Side-chain replacements in a minibinder against a putative hemerythrin-like protein

A phenylalanine flanked by valines and an isoleucine marked the binding site on the target, a putative hemerythrin-like protein from Sulfuritalea hydrogenivorans. Charged residues bordered this hydrophobic helical face. All structures and binding effects described here came from a prediction model, and none was measured in a laboratory.

Target sequence, possibly one domain of the protein: MGPPPNWADNLLIGIHEIDLQHRVLFDVVARLELAISSDDKWSAVHFALVELTNFVNIHFAVEEALLRLHDYPDMEAHVAEHRKFCADLAEIKGHSIREDISVEMTALVKNWLVSHIGGADRAYVQHLRSAAIVYVPVS

Starting binder, 92 residues: QPLFSADALEGMDPSELFKLMQEALPILEALEKAIGEPDADDDDDEDAKERKKPLKKKFRGALRIFAELTEQFAKNLRRELRDYPDYNKPRQ

Modelled complex:
Amino acid sequence: MGPPPNWADNLLIGIHEIDLQHRVLFDVVARLELAISSDDKWSAVHFALVELTNFVNIHFAVEEALLRLHDYPDMEAHVAEHRKFCADLAEIKGHSIREDISVEMTALVKNWLVSHIGGADRAYVQHLRSAAIVYVPVS
Amino acid sequence: QPLFSADALEGMDPSELFKLMQEALPILEALEKAIGEPDADDDDDEDAKERKKPLKKKFRGALRIFAELTEQFAKNLRRELRDYPDYNKPRQ
């Protein structure tokens, strides 16, 4: 099949700061992909996984603060998806200590991001748009 | 209006920019909590609304700080390691 998905404008959800962070997540995964084929694979992969884990944690915290500010009703389900992804990343990182990370593992991470952005993230943006209409009572 | 000099951020390595993002996160979370709390110690809605207007402005400003840090982090990471996603310059 063709190359794994990269960042594209169809992933934009419409909140500038979140869209920038989503773009960076794909940049960090691309670095992990390049690390897999590098001369210093062990160090490069480990560093890229640490970068990915750290940036994911920052991104989820920013997004969750935004959702709490707006009292997003599906907050628990959204956080559960974040926690599952963090657990899956921790498992990949632990695996990378003993064995090489495969290109298929990076594709799973990209597929996770595309699915989460296109599903759960799009759902909260659609809700925020609807709530803003409801919160304007004179209109 | 960027809160940091572009030259100062451009000169930081990615780990320094990442640390700035980590330091900014508790500020964003504290602002979110302060805005979202009912003003339980002050039931007067007029006082609470006036107090929360500057906080909402600060929260929006903090999000803008994250956008500036995030964009510069991505730029500096790509420059330092000379790797790009497929939509940018190919790897050398």

The binder laid its second and third helices across the site. Each mutant was made from and compared with the baseline, the best design up to that point. All replacements were in the binder.

Mutant 1. E71I, in helix 3, was predicted to be damaging. The glutamate had only grazed target L20, and the mutant could not be placed reliably. So little contact did not explain the loss, though an exposed helical position may suit glutamate better than a hydrophobic, β-branched residue.

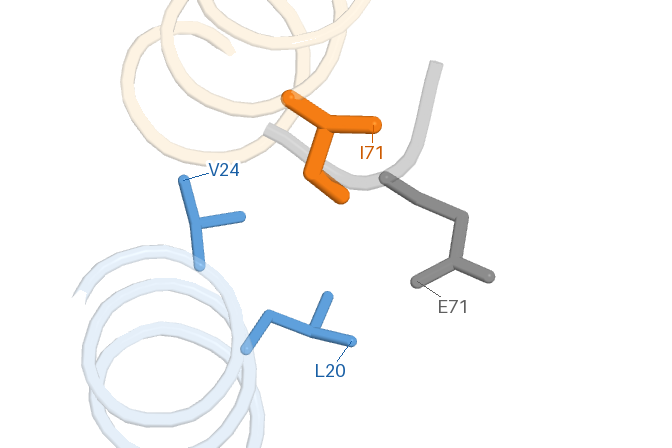
E71I near target L20 and V24, with the old side chain gray, the new one orange and target residues blue. These views use one predicted model apiece and draw its polar contacts as dashes; the text goes by what most predictions agree on, which may be fewer bonds.

Mutant 2. A74D, in helix 3, came out ahead in the prediction and became the baseline. Alanine had scarcely reached target V24 and D27. Aspartate rested against V24 and formed a salt bridge with target R23, which apparently outweighed its closeness to the negative D27.

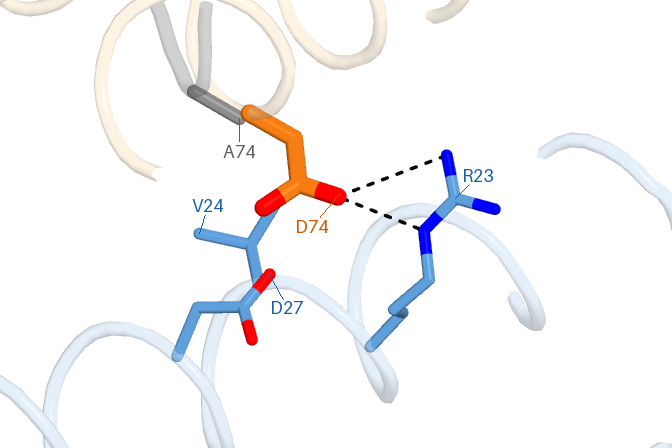
A74D with target R23, V24 and D27.

Mutant 3. L25K in helix 2, together with D74Y, ranked far lower. L25 had lain against target I58 and A61, and D74 had paired with R23. No dependable pose emerged. Either a charge on the hydrophobic patch or a ring in place of the aspartate could have been responsible.

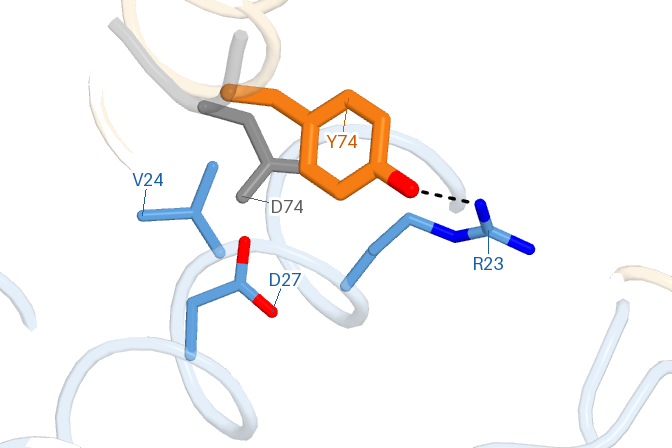
D74Y with target R23, V24 and D27.

Mutant 4. D74W was predicted to be very harmful. The model lost confidence in the complex once the aspartate facing target R23 and V24 was gone. Since alanine had been accommodated here without a salt bridge, tryptophan's bulk was probably part of the problem.

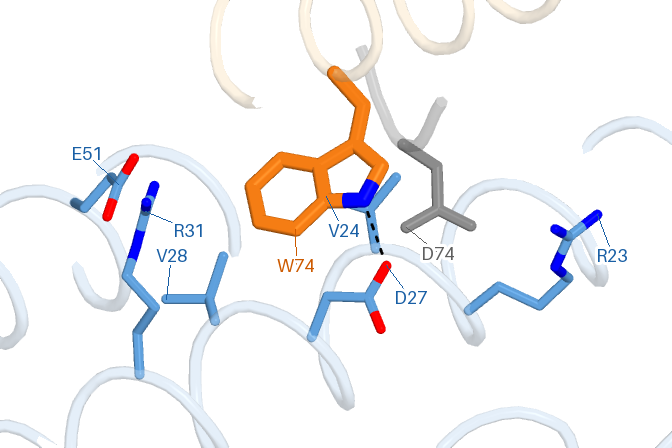
D74W among target R23, V24, D27, V28, R31 and E51.

Mutant 5. Y84R, in the loop after helix 3, was predicted to be harmless but brought no gain. Tyrosine had leaned on target L34, which arginine only brushed, suggesting that this peripheral contact mattered little. The baseline stayed.

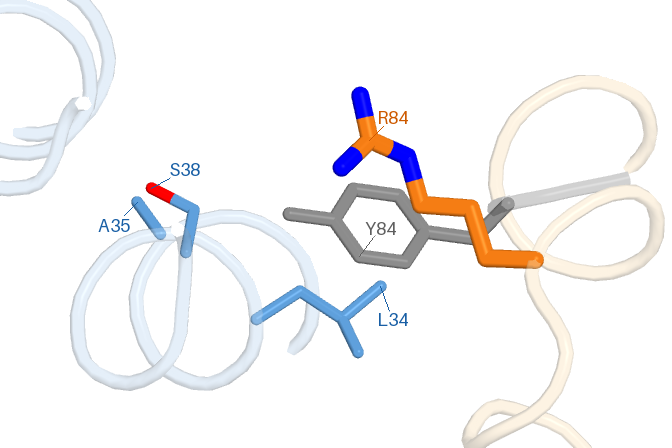
Y84R near target L34, A35 and S38.

Mutant 6. L63G with E80D, both in helix 3, came out far behind in the prediction. L63 had packed against target E17, and E80 had formed a salt bridge with target R31. The mutant's placement was uncertain. Glycine removes packing surface and can loosen a helix, while aspartate shortens the acid's reach, and this pair could not separate those effects.

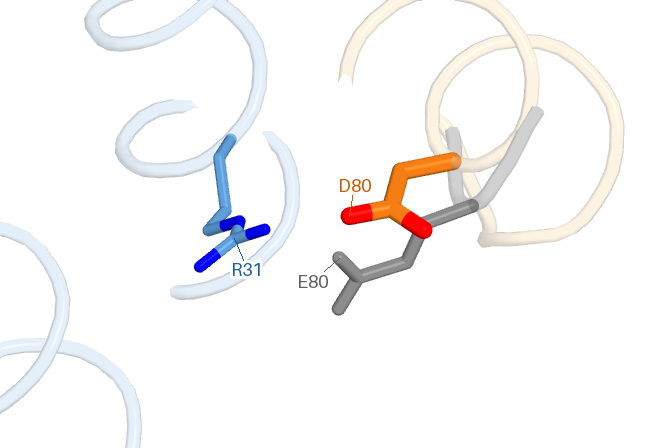
E80D beside target R31, with the mutant laid onto the baseline's pose.

Mutant 7. Q22R in helix 2, with Y84D in the loop, ranked level with the baseline and was not kept. Arginine lay against target I58 as glutamine had, plausibly through its aliphatic stem, and aspartate retained the contact with target L34. Binder L25 exchanged I58 for V62. Position 84 had now accepted either charge.

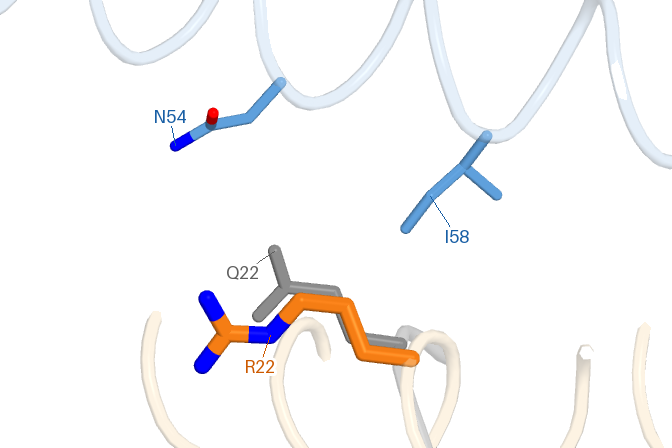
Q22R with target N54 and I58.

Mutant 8. F59D, in helix 3, was expected to hurt binding severely. The ring had covered target L66 and L69, and with aspartate no convincing complex was found. A short, charged side chain probably could neither cover these leucines nor repay the cost of shedding its water.

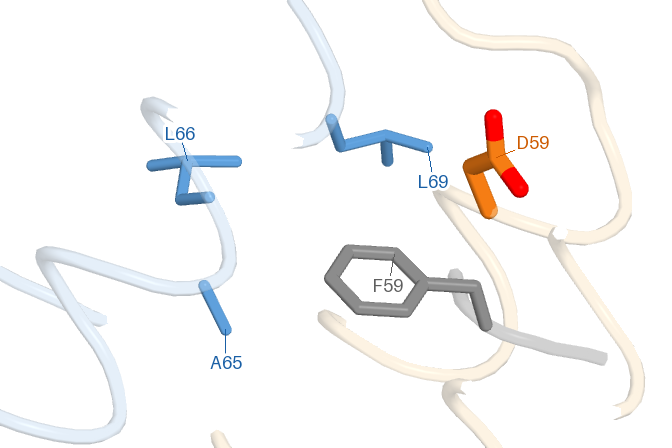
F59D with target A65, L66 and L69, the mutant laid onto the baseline's pose.

Mutant 9. E80D alone was predicted to be tolerated, leaving the baseline unchanged. The shorter acid still bridged to target R31, and binder R78 no longer sat close to the like-charged target R23. This pointed to L63G as the likely cause of the loss in mutant 6, although it was never tried alone.

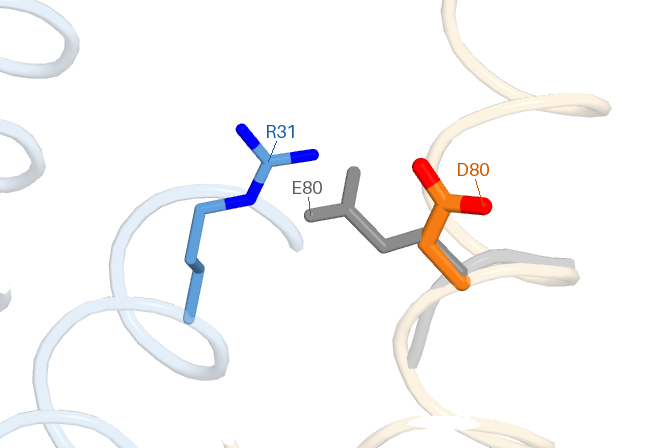
E80D with target R31.

Mutant 10. A67G in helix 3, with K89R in the terminal loop, ranked higher, and both entered the baseline. Alanine had packed against target E17, whereas glycine made only glancing contact with E17 and L20. Neither residue at 89 touched the target consistently, and binder L25 lost its contact with I58. These contacts did not explain the gain, and neither replacement could be credited separately.

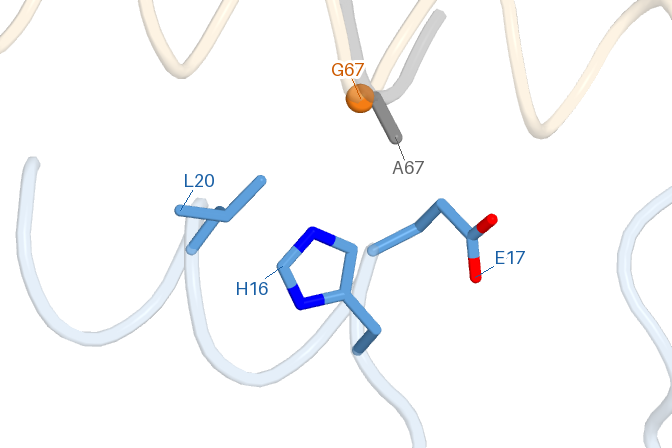
A67G near target H16, E17 and L20.

Mutant 11. F18Q, in helix 2, was predicted to be neutral and was not adopted. Phenylalanine had spanned target E51, N54, F55 and I58. Glutamine kept the I58 contact and hydrogen-bonded to the backbone of E51, while binder F73 gained contacts with target V28 and F55. That bond and the second ring may have compensated for the missing one.

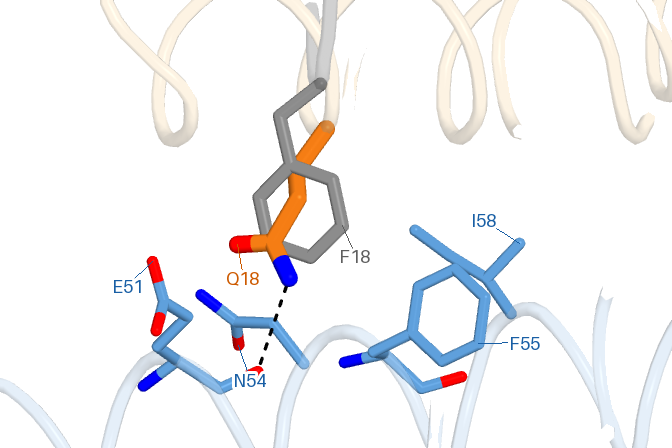
F18Q with target E51, N54, F55 and I58.

Mutant 12. R60F, in helix 3, ranked about the same, so arginine stayed. It had rested on target Y135 and hydrogen-bonded to the backbone of V136. Phenylalanine gave up that bond but kept Y135 and reached target L69, apparently an even trade of polar for hydrophobic contact.

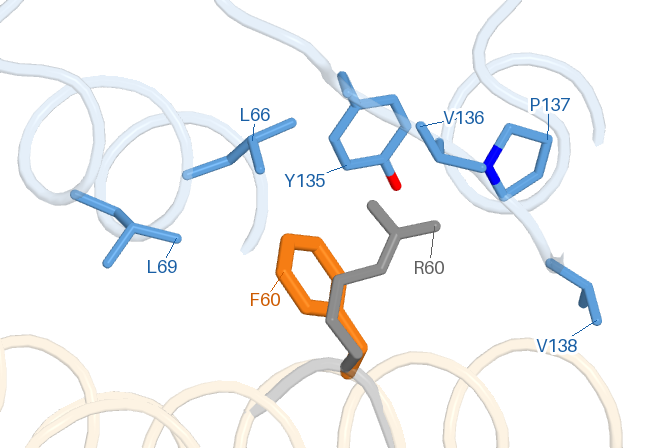
R60F with target L66, L69 and the segment from Y135 to V138.

Mutant 13. L81M, in helix 3, was predicted to be advantageous and was carried forward. Leucine had contacted target A30 and R31, and methionine added L34, probably because its longer, flexible chain reached further along the target helix. Elsewhere, binder L25 regained target I58 and binder T70 lost target V24.

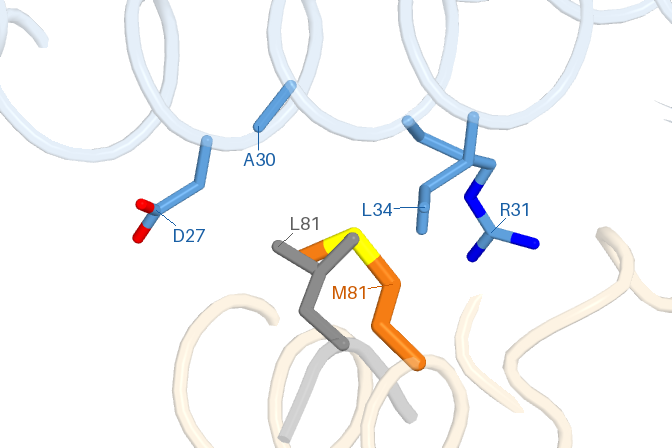
L81M with target D27, A30, R31 and L34.

Mutant 14. D74Y combined with R89M fell far behind in the prediction. In this baseline D74 still paired with target R23, and R89 had come to rest on target F47. The mutant yielded no trustworthy pose. R89M could not be cleared, but every mutant with an aromatic residue at 74 had now fared badly, consistent with limited room there.

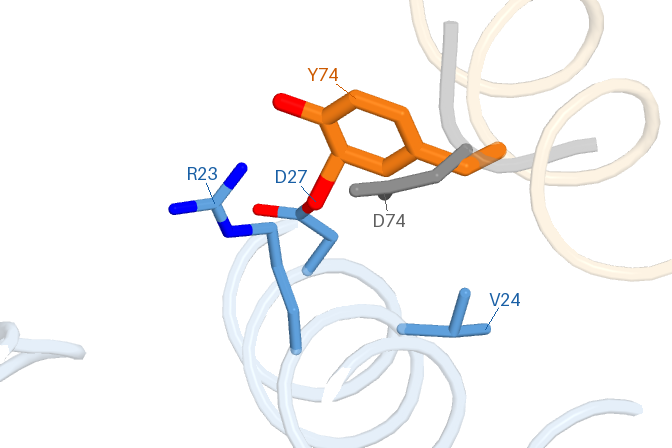
D74Y beside target R23, V24 and D27.

Mutant 15. E80Q with R89A was predicted to be harmless, with no advantage, and neither was retained. Glutamine turned the salt bridge with target R31 into a hydrogen bond, and alanine kept only a faint contact with target F47. Neither the charge at 80 nor the arginine at 89 seemed essential, which cast further suspicion on D74Y in mutant 14.

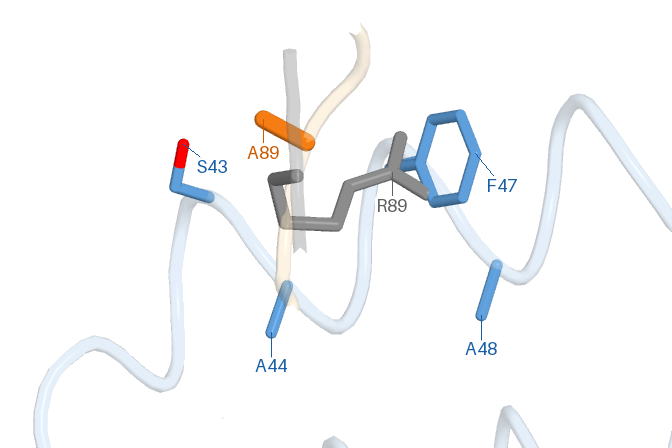
R89A near target S43, A44, F47 and A48.

Mutant 16. F73N, in helix 3, was expected to help and became the baseline. The ring had lain on target V24, while asparagine made no persistent target contact. The pose shifted: binder F18 left target N54 and I58 for V24, V28 and E51, and binder L25 lost target A61. Removing one ring may have let the other settle onto the valines, so the benefit was probably indirect.

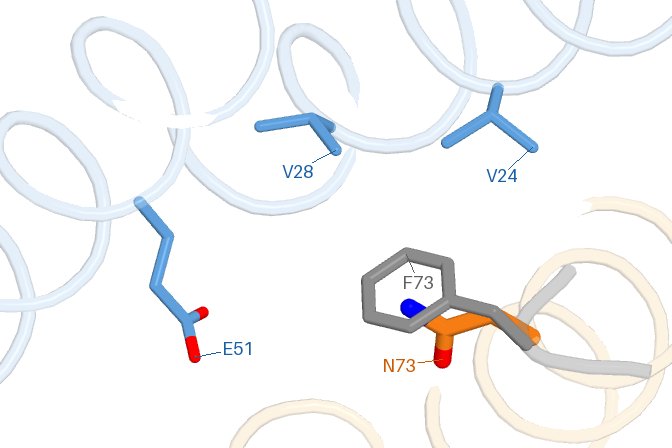
F73N with target V24, V28 and E51.

This last baseline was the best design overall. It carried A67G, F73N, A74D, L81M and K89R, ranked far above the start, and had a confidently predicted interface.

Final sequence: QPLFSADALEGMDPSELFKLMQEALPILEALEKAIGEPDADDDDDEDAKERKKPLKKKFRGALRIFGELTEQNDKNLRREMRDYPDYNRPRQ

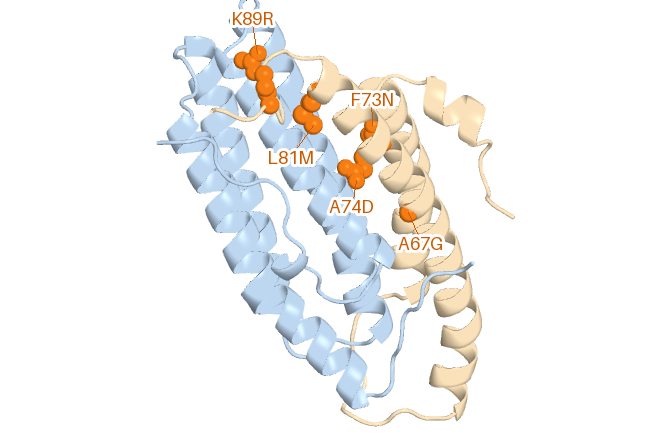
The final complex, with the target pale blue, the binder pale orange and side chains that differ from the start as orange spheres.

The predictions favored hydrophobic cover along the target's helical face. The clearest case was binder F59, which ended against target V62, A65, L66, L69 and Y135. Binder M21, L25, L28 and F66 covered the stretch from target F55 to V62, though none was tested alone. L63, against target E17 and Y135, seemed to need its side chain. Near target V24 and V28, one ring at binder 18 with a small polar residue at 73 was preferred to two rings, and methionine at 81 was preferred to leucine beside target A30 and L34.

At the charged border, the predictions favored aspartate at binder 74 facing target R23, an acid or amide at 80 facing R31, and glutamate over isoleucine at 71. Salt bridges from binder E32, K52 and R78 to target R68, D71 and D27, respectively, were present but untested. Binder positions 22, 60, 84 and 89 accepted varied chemistry. The predictions argued against aromatic bulk at 74 and aspartate at 59 and, less certainly because they came in pairs, against glycine at 63 and lysine at 25.